# Minibinder design review: sporulation protein YabP

The target is sporulation protein YabP from an Oscillospiraceae bacterium.

Target sequence: MAEKGIEQERKHALSMREREYINIMGVTEVESFDDRMVQLQTDCGELTLEGEGLHIATLDIGRGLVEVTGHINGFYYQDSTQQKKGLRARFFG

Starting binder: SEEEDKAILDELLYYTNITAKLKKELEASDDPEEIEELAEEIDKYIEIMKELAKKLENSSSKSVQSLRGLFLNSIDRFENAVKEKLAQ

Structure prediction before any mutation:
């Protein structure tokens, strides 16, 4: 009764503060990370964060929560269906 | 178990973040004595991270195994950073 569906709050959302902190909800998988780039799967597509000194501050995949700190230069989405097939197939040619 | 794997991943994240800060300090330093001390401290945290990653070796969770691989990549980058700095 008190453990209500925290796991049911998986809608993707993103909030950023001062380009130094970004809170990301609705994450289904972490694809890669290093100090310059973080790539995450979400229900709204693959999210790529780019920056400098990026560090994952919180990683809770059961709740779909990822928090990243560092200096954020940008972020963008790609459709995961197109990325899975088209890009790699083209380059193996 | 799921709860045990989460605790180990949290520890890996904690040590990865500490080590990344030390790596930044290492790369910025020109003091040979400070470089040696930072490199030694980083190597100590790398060994802790390797032990934690080994505890996840047999996890049946694909998400945990994928994250384990990402942390192993971080360890490799830390090791290379130390080697490169000491070679200067």
């Amino acid at each position: 009764m008190a453990e209500k569906g925290i796991e049911q709050e998986r809608k993707h959302a993103l909030s950023m503060r001062e380009r130094e902190y970004i809170n990301i909800m609705g994450v289904t998988e972490v694809e890669s990370f290093d100090d310059r780039m973080v790539q995450l799967q979400t229900d709204c597509g693959e999210l790529t964060l780019e920056g400098e000194g990026l560090h994952i501050a919180t990683l809770d995949i059961g709740r779909g929560l990822v928090e990243v700190t560092g200096h954020i230069n940008g972020f963008y989405y790609q459709d995961s269906t197109q990325q899975k097939k088209g890009l790699r197939a083209r380059f193996f040619g | 178990s799921e709860e045990e794997d989460k605790a180990i991943l949290d520890e890996l994240l904690y040590y990865t973040n500490i080590t990344a800060k030390l790596k930044k300090e290492l790369e910025a330093s020109d003091d040979p004595e400070e470089i040696e001390e930072l490199a030694e401290e980083i190597d100590k945290y790398i060994e802790i991270m390797k032990e934690l990653a080994k505890k996840l070796e047999n996890s049946s969770s694909k998400s945990v195994q994928s994250l384990r691989g990402l942390f192993l990549n971080s360890i490799d980058r830390f090791e290379n950073a130390v080697k490169e700095k000491l070679a200067q």

All structures and outcomes here are computed predictions, not laboratory measurements.

## Helix 3 and its helix 1 neighbors

The first mutant swaps binder D to Y at position 10, S to F at 66 and L to R at 70. D10 grazes target L59, S66 grazes E29 and V30, and L70 rests against V30 through F33. With these swaps, predicted binding appears greatly diminished. The complex cannot be modelled reliably, and no single swap can be blamed.

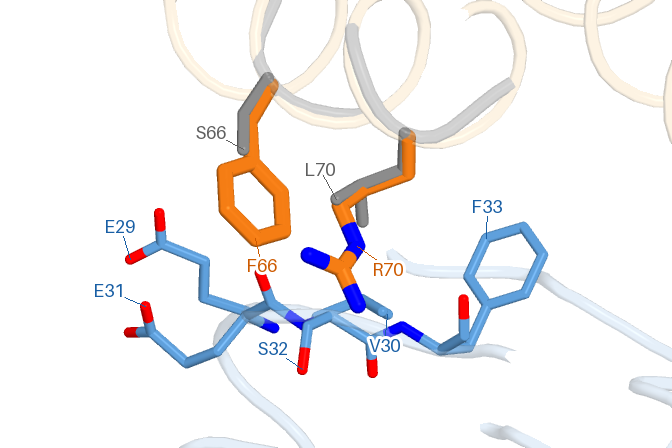
L to R at 70 and S to F at 66, overlaid on the parent pose near target E29 through F33, with old side chains gray, new ones orange and target residues blue. Dashes in these pictures mark polar contacts in a single prediction; a bond that most other predictions lack is treated as absent in the text.

Next come L to I at position 13, which contacts target I56 and T58, and F to H at 71, which contacts target F33. If the binder takes on both, its engagement will likely be severely impaired. No dependable pose emerges; either swap could disturb hydrophobic packing.

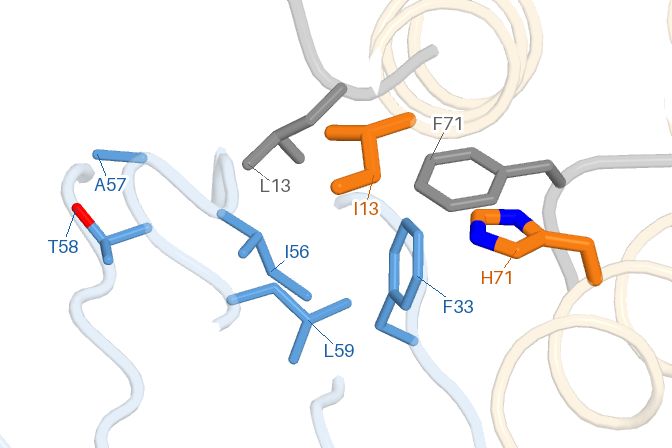
L to I at 13 and F to H at 71, with target F33 and I56 through L59.

S to F at position 74 comes with R to N at 77. The serine brushes target F33, and the arginine hydrogen-bonds to its backbone. The predicted binding call is a large loss. The pose is uncertain, though phenylalanine may crowd the site or asparagine fall short of the backbone.

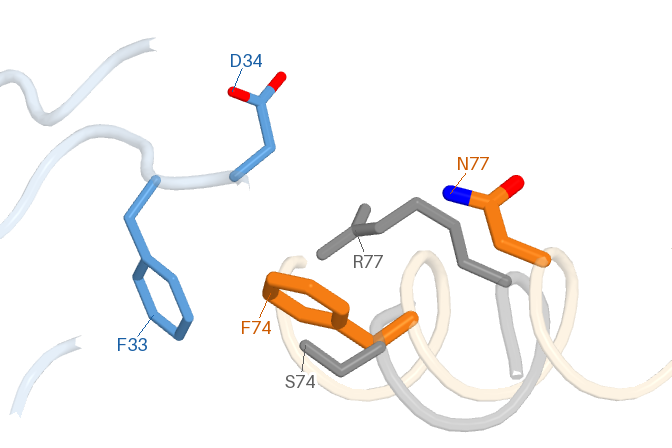
S to F at 74 and R to N at 77, with target F33 and D34.

S to L at position 66 alone enlarges the residue grazing target E29 and V30. Predicted binding appears sharply diminished. No trustworthy pose results, and a greasy side chain may be ill suited to this acidic spot.

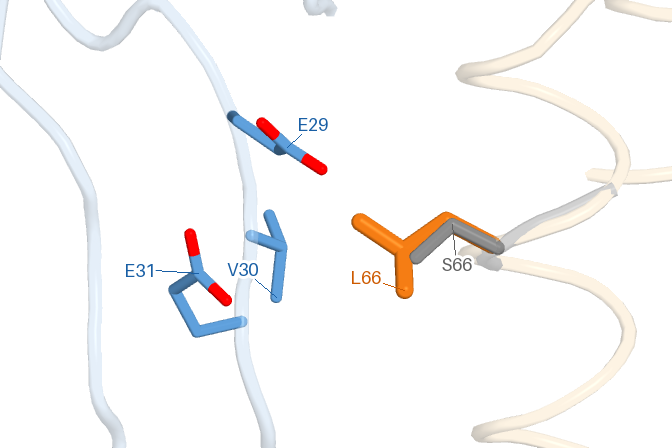
S to L at 66, overlaid on the parent pose near target E29, V30 and E31.

L to V at position 70 shortens the side chain lying along target V30 through F33. Engagement will likely be impaired. The binder's placement becomes unreliable, perhaps because valine covers less of the strand.

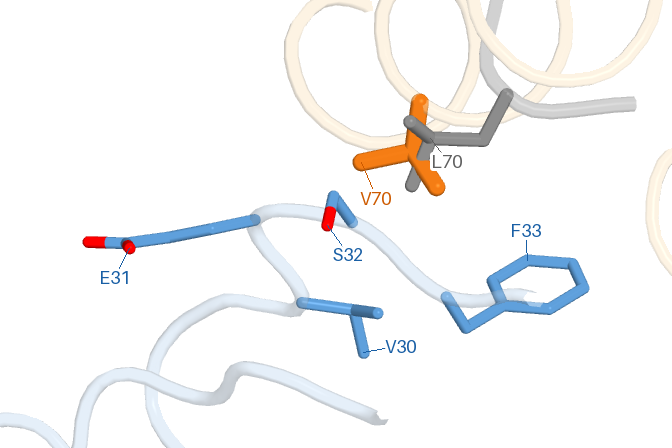
L to V at 70, with target V30 through F33.

S to K at position 66 replaces the light touch on target E29 and V30. The predicted call is a gain, and this mutant becomes the parent sequence, against which further swaps are judged. K66 lies against target E31 and forms a salt bridge with it. Since leucine fails here, charge probably matters more than size.

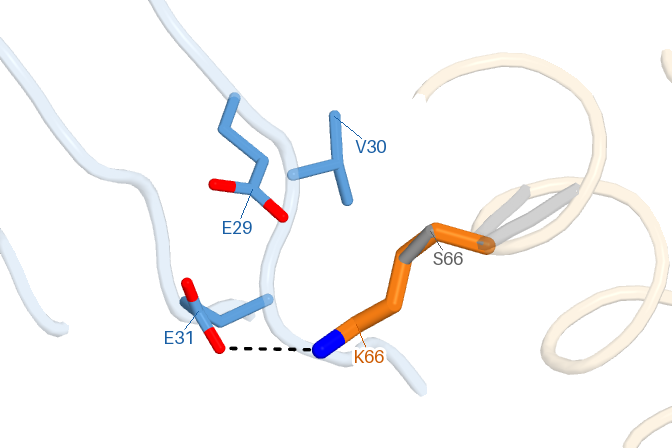
S to K at 66, with target E29, V30 and E31.

S to A at position 74 removes the hydroxyl from a residue brushing target F33. Predicted binding appears unaffected, and the parent keeps serine. Alanine makes no lasting contact, suggesting that the original touch contributes little.

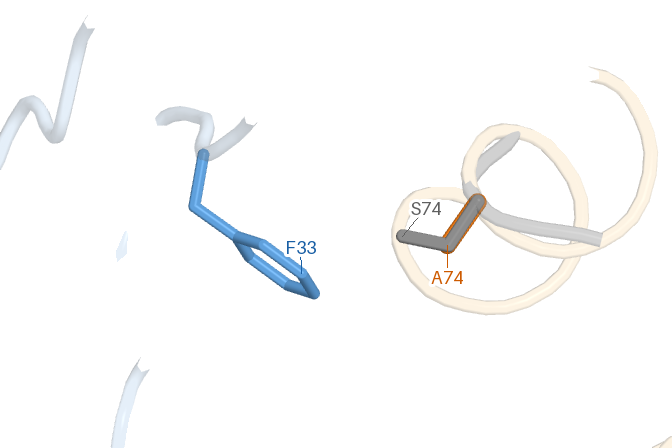
S to A at 74, with target F33.

L to M at position 70 sets a more flexible chain against target V30 through F33. Engagement will likely be badly impaired. No reliable pose appears, hinting that hydrophobicity alone is insufficient here.

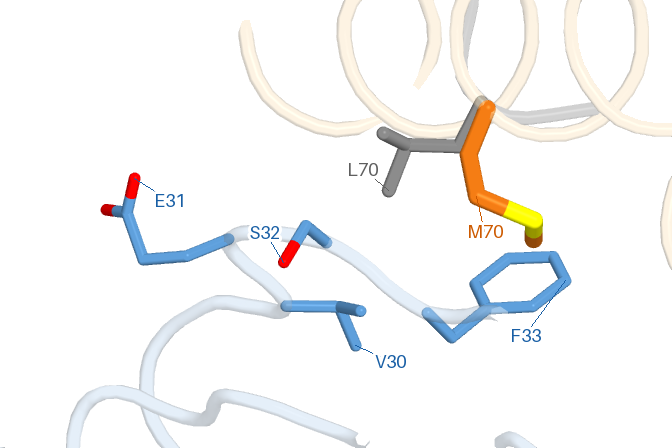
L to M at 70, overlaid on the parent pose near target V30 through F33.

L to H at position 70 offers the same target stretch a polar ring. The predicted call is a large loss. The pose is again unresolved; histidine may be a poor partner for target V30 and F33.

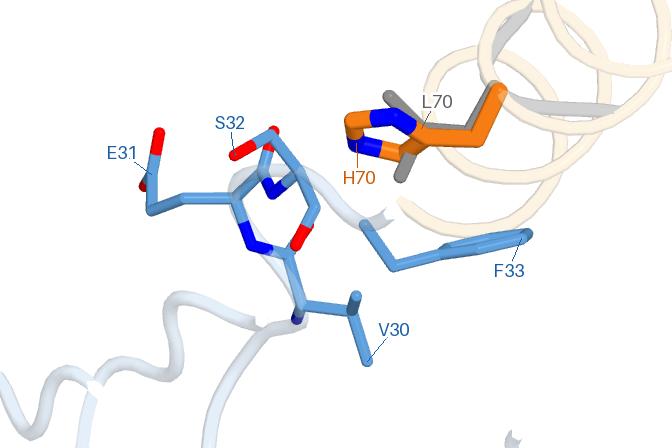
L to H at 70, overlaid on the parent pose near target V30 through F33.

## The two ends of helix 1

K to Q at position 6 changes a residue that skims target D60. Predicted binding appears enhanced, and the swap joins the parent sequence. Q6 hydrogen-bonds to the backbone of target L59 and I61. Its amide can both donate and accept, which probably serves better than lysine's loose approach to an acid.

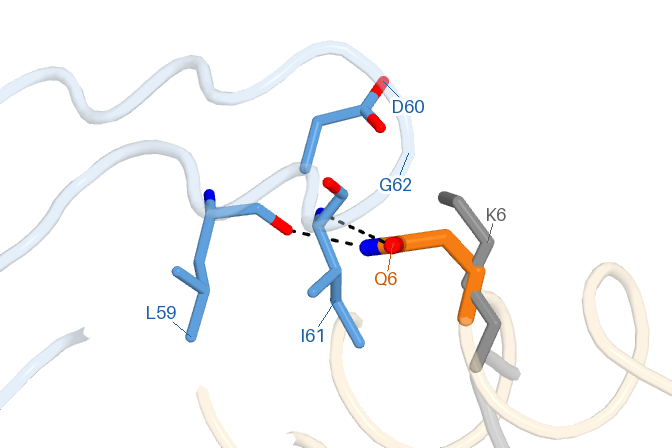
K to Q at 6, with target L59 through G62.

A to S at position 20 and K to D at 21 alter residues with no persistent target contact. Engagement will likely be enhanced, and both swaps are carried forward. S20 brushes target D35 and H55, while D21 hydrogen-bonds to H55. That bond is a plausible cause, although this mutant cannot separate the swaps.

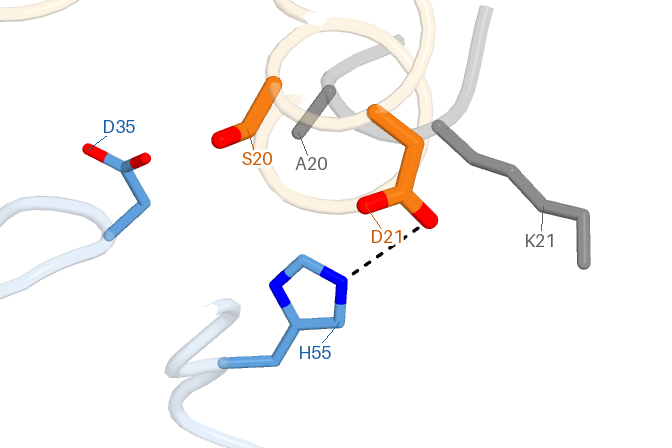
A to S at 20 and K to D at 21, with target D35 and H55.

## The hydrophobic center and its rim

L to F at position 67 enlarges the residue nestled against target V30, L59 and I61. The predicted call is a large loss. Phenylalanine reaches the same partners, but binder L70 loses contact with target S32, so the ring may be wedging the helix away.

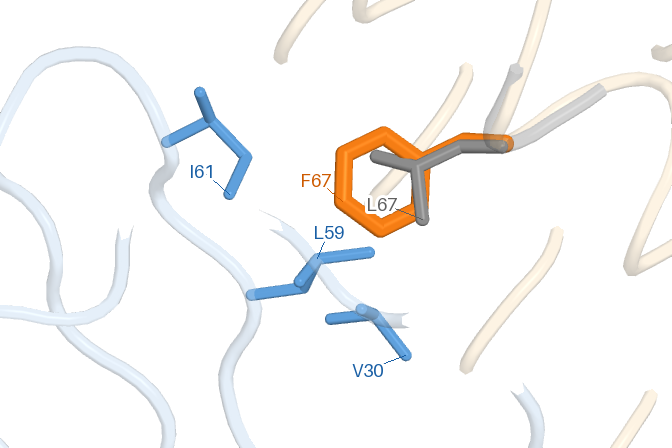
L to F at 67, with target V30, L59 and I61.

The same swap at 67 now comes with Q to A at position 6 and K to R at 24. Q6 bonds to the target L59 backbone, and K24 skims target D35 and G53. Predicted binding appears greatly diminished. R24 sits more firmly on its partners and F67 keeps its contacts, but A6 disengages. Binder L13 also leaves target T58, and the salt bridge from K66 to target E31 breaks. F67 is costly enough alone that the other swaps cannot be judged.

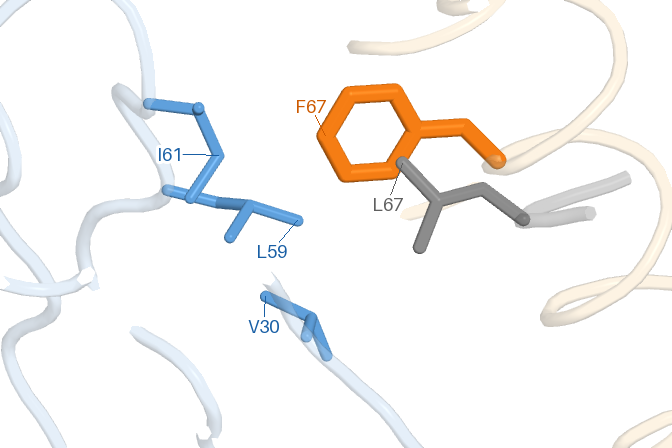
L to F at 67 in the triple mutant, with target V30, L59 and I61.

E to D at position 2, which grazes target G62, accompanies S to A at 20, which brushes target D35 and H55. Engagement will likely be preserved, and the parent stays unchanged. D2 loses contact, while A20 still brushes H55. This points to D21 as the likelier source of the earlier gain.

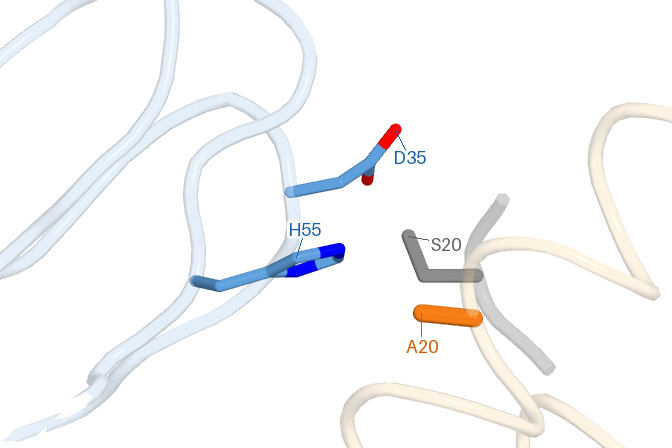
S to A at 20, with target D35 and H55.

L to V at position 70, against target V30 through F33, returns in the updated parent. The predicted call is no change, and leucine is retained. V70 contacts only target F33, which binder T16 now also reaches. The polar contacts acquired since the earlier attempt may let the binder tolerate a shorter side chain.

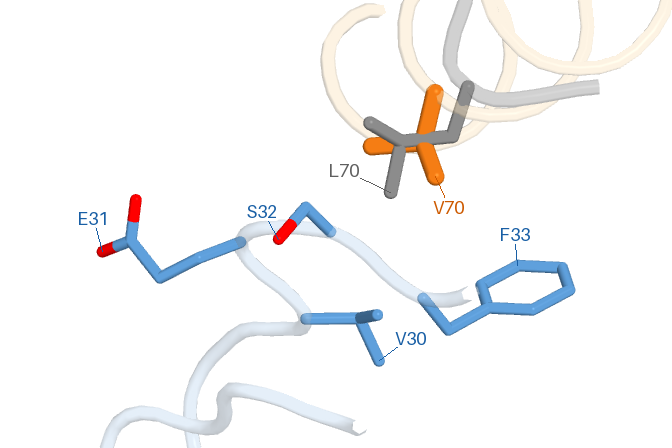
L to V at 70, with target V30 through F33.

N to D at position 17 alters a residue that leans on target H55 and hydrogen-bonds to the I56 backbone. Predicted binding appears diminished. D17 keeps the H55 contact but loses the bond, probably because aspartate lacks asparagine's donor group.

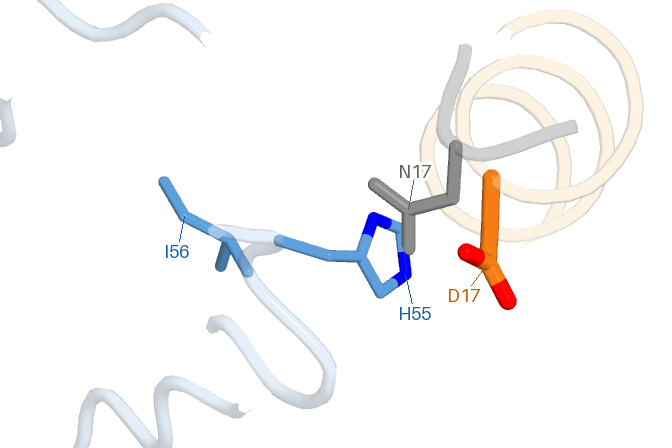
N to D at 17, with target H55 and I56.

L to H at position 70 is also revisited, along target V30 through F33. Engagement will likely be severely impaired. H70 contacts target V30, E31 and F33 and hydrogen-bonds to the V30 and E31 backbone. Those bonds apparently cannot replace leucine's nonpolar fit.

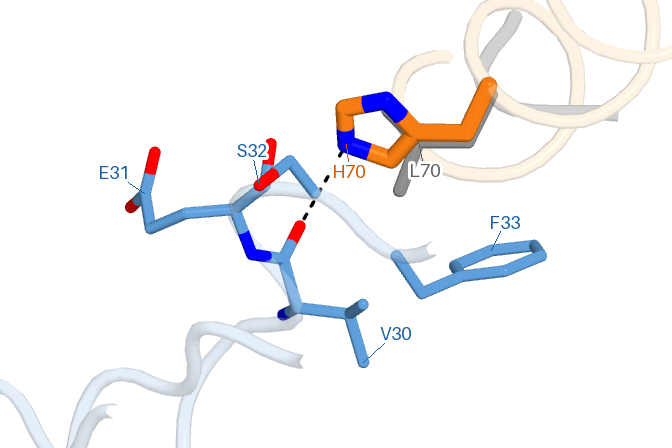
L to H at 70, with target V30 through F33.

L to K at position 13, against target I56 and T58, is paired with F to Y at 71, against target F33. The predicted call is a loss. The binder shifts: K13 contacts target I56 and bonds to the A57 backbone, while Y71 merely grazes L59. Binder S20, D21 and K23 settle against target D35, H55 and D34, respectively. However, Q6 loses its bond to target L59, and K66 its salt bridges to target E29 and E31. Added polarity at either site could drive the shift.

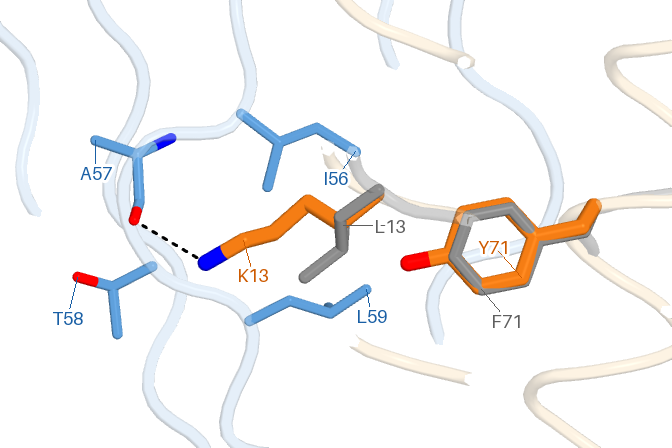
L to K at 13 and F to Y at 71, with the parent overlaid on the new pose near target I56 through L59.

Another mutant combines L to V at position 9, E to D at 40 and S to V at 63. L9 grazes target I61, S63 rests against it, and E40, on helix 2, has no regular target contact. Predicted binding appears enhanced, and all three swaps are kept. V9 still grazes I61, V63 lightly touches target T28 and I61, and D40 remains off the interface. Binder K66 gains a bond to the target E31 backbone but loses its E29 salt bridge, and binder L13 leaves target T58. These contacts do not clearly explain the gain.

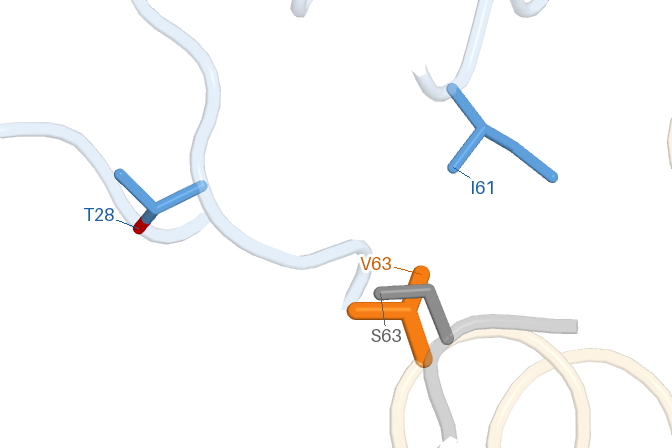
S to V at 63, with target T28 and I61.

## The whole interface

That mutant is the best overall, with a confidently modelled interface and predicted binding far better than the starting design's. It carries Q6, V9, S20, D21, D40, V63 and K66.

Final binder: SEEEDQAIVDELLYYTNITSDLKKELEASDDPEEIEELADEIDKYIEIMKELAKKLENSSSKVVQKLRGLFLNSIDRFENAVKEKLAQ

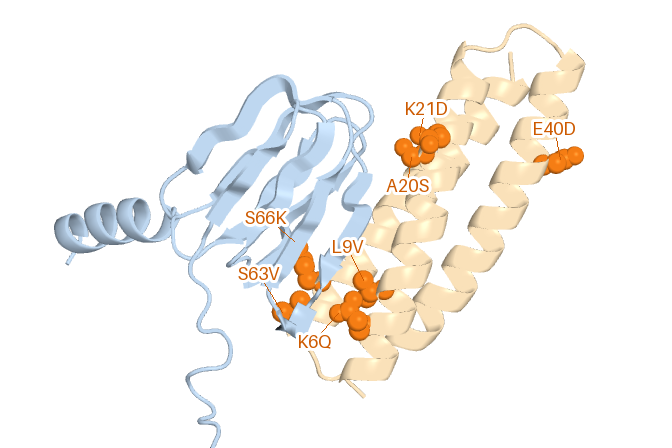
The final complex, with the target pale blue, the binder pale orange and side chains that differ from the start as orange spheres.

The predictions favor a closely fitted hydrophobic center: binder L13 on target I56 and L59, L67 on V30, L59 and I61, L70 along V30 through F33, and F71 on F33. Around it, they favor lysine at binder position 66 for target E31, amides at 6 and 17 for the target backbone at L59, I61 and I56, and aspartate at 21 for target H55. Binder K24 forms a salt bridge with target D35 and R77 bonds to the F33 backbone, though neither is tested alone.

The predictions disfavor leucine at binder position 66, phenylalanine at 67, aspartate at 17, and methionine or histidine at 70, where valine is tolerated only in the later parent. Swaps at 13 and 71 fare poorly but are only tried together. Positions 2, 20 and 74 appear to accept small changes.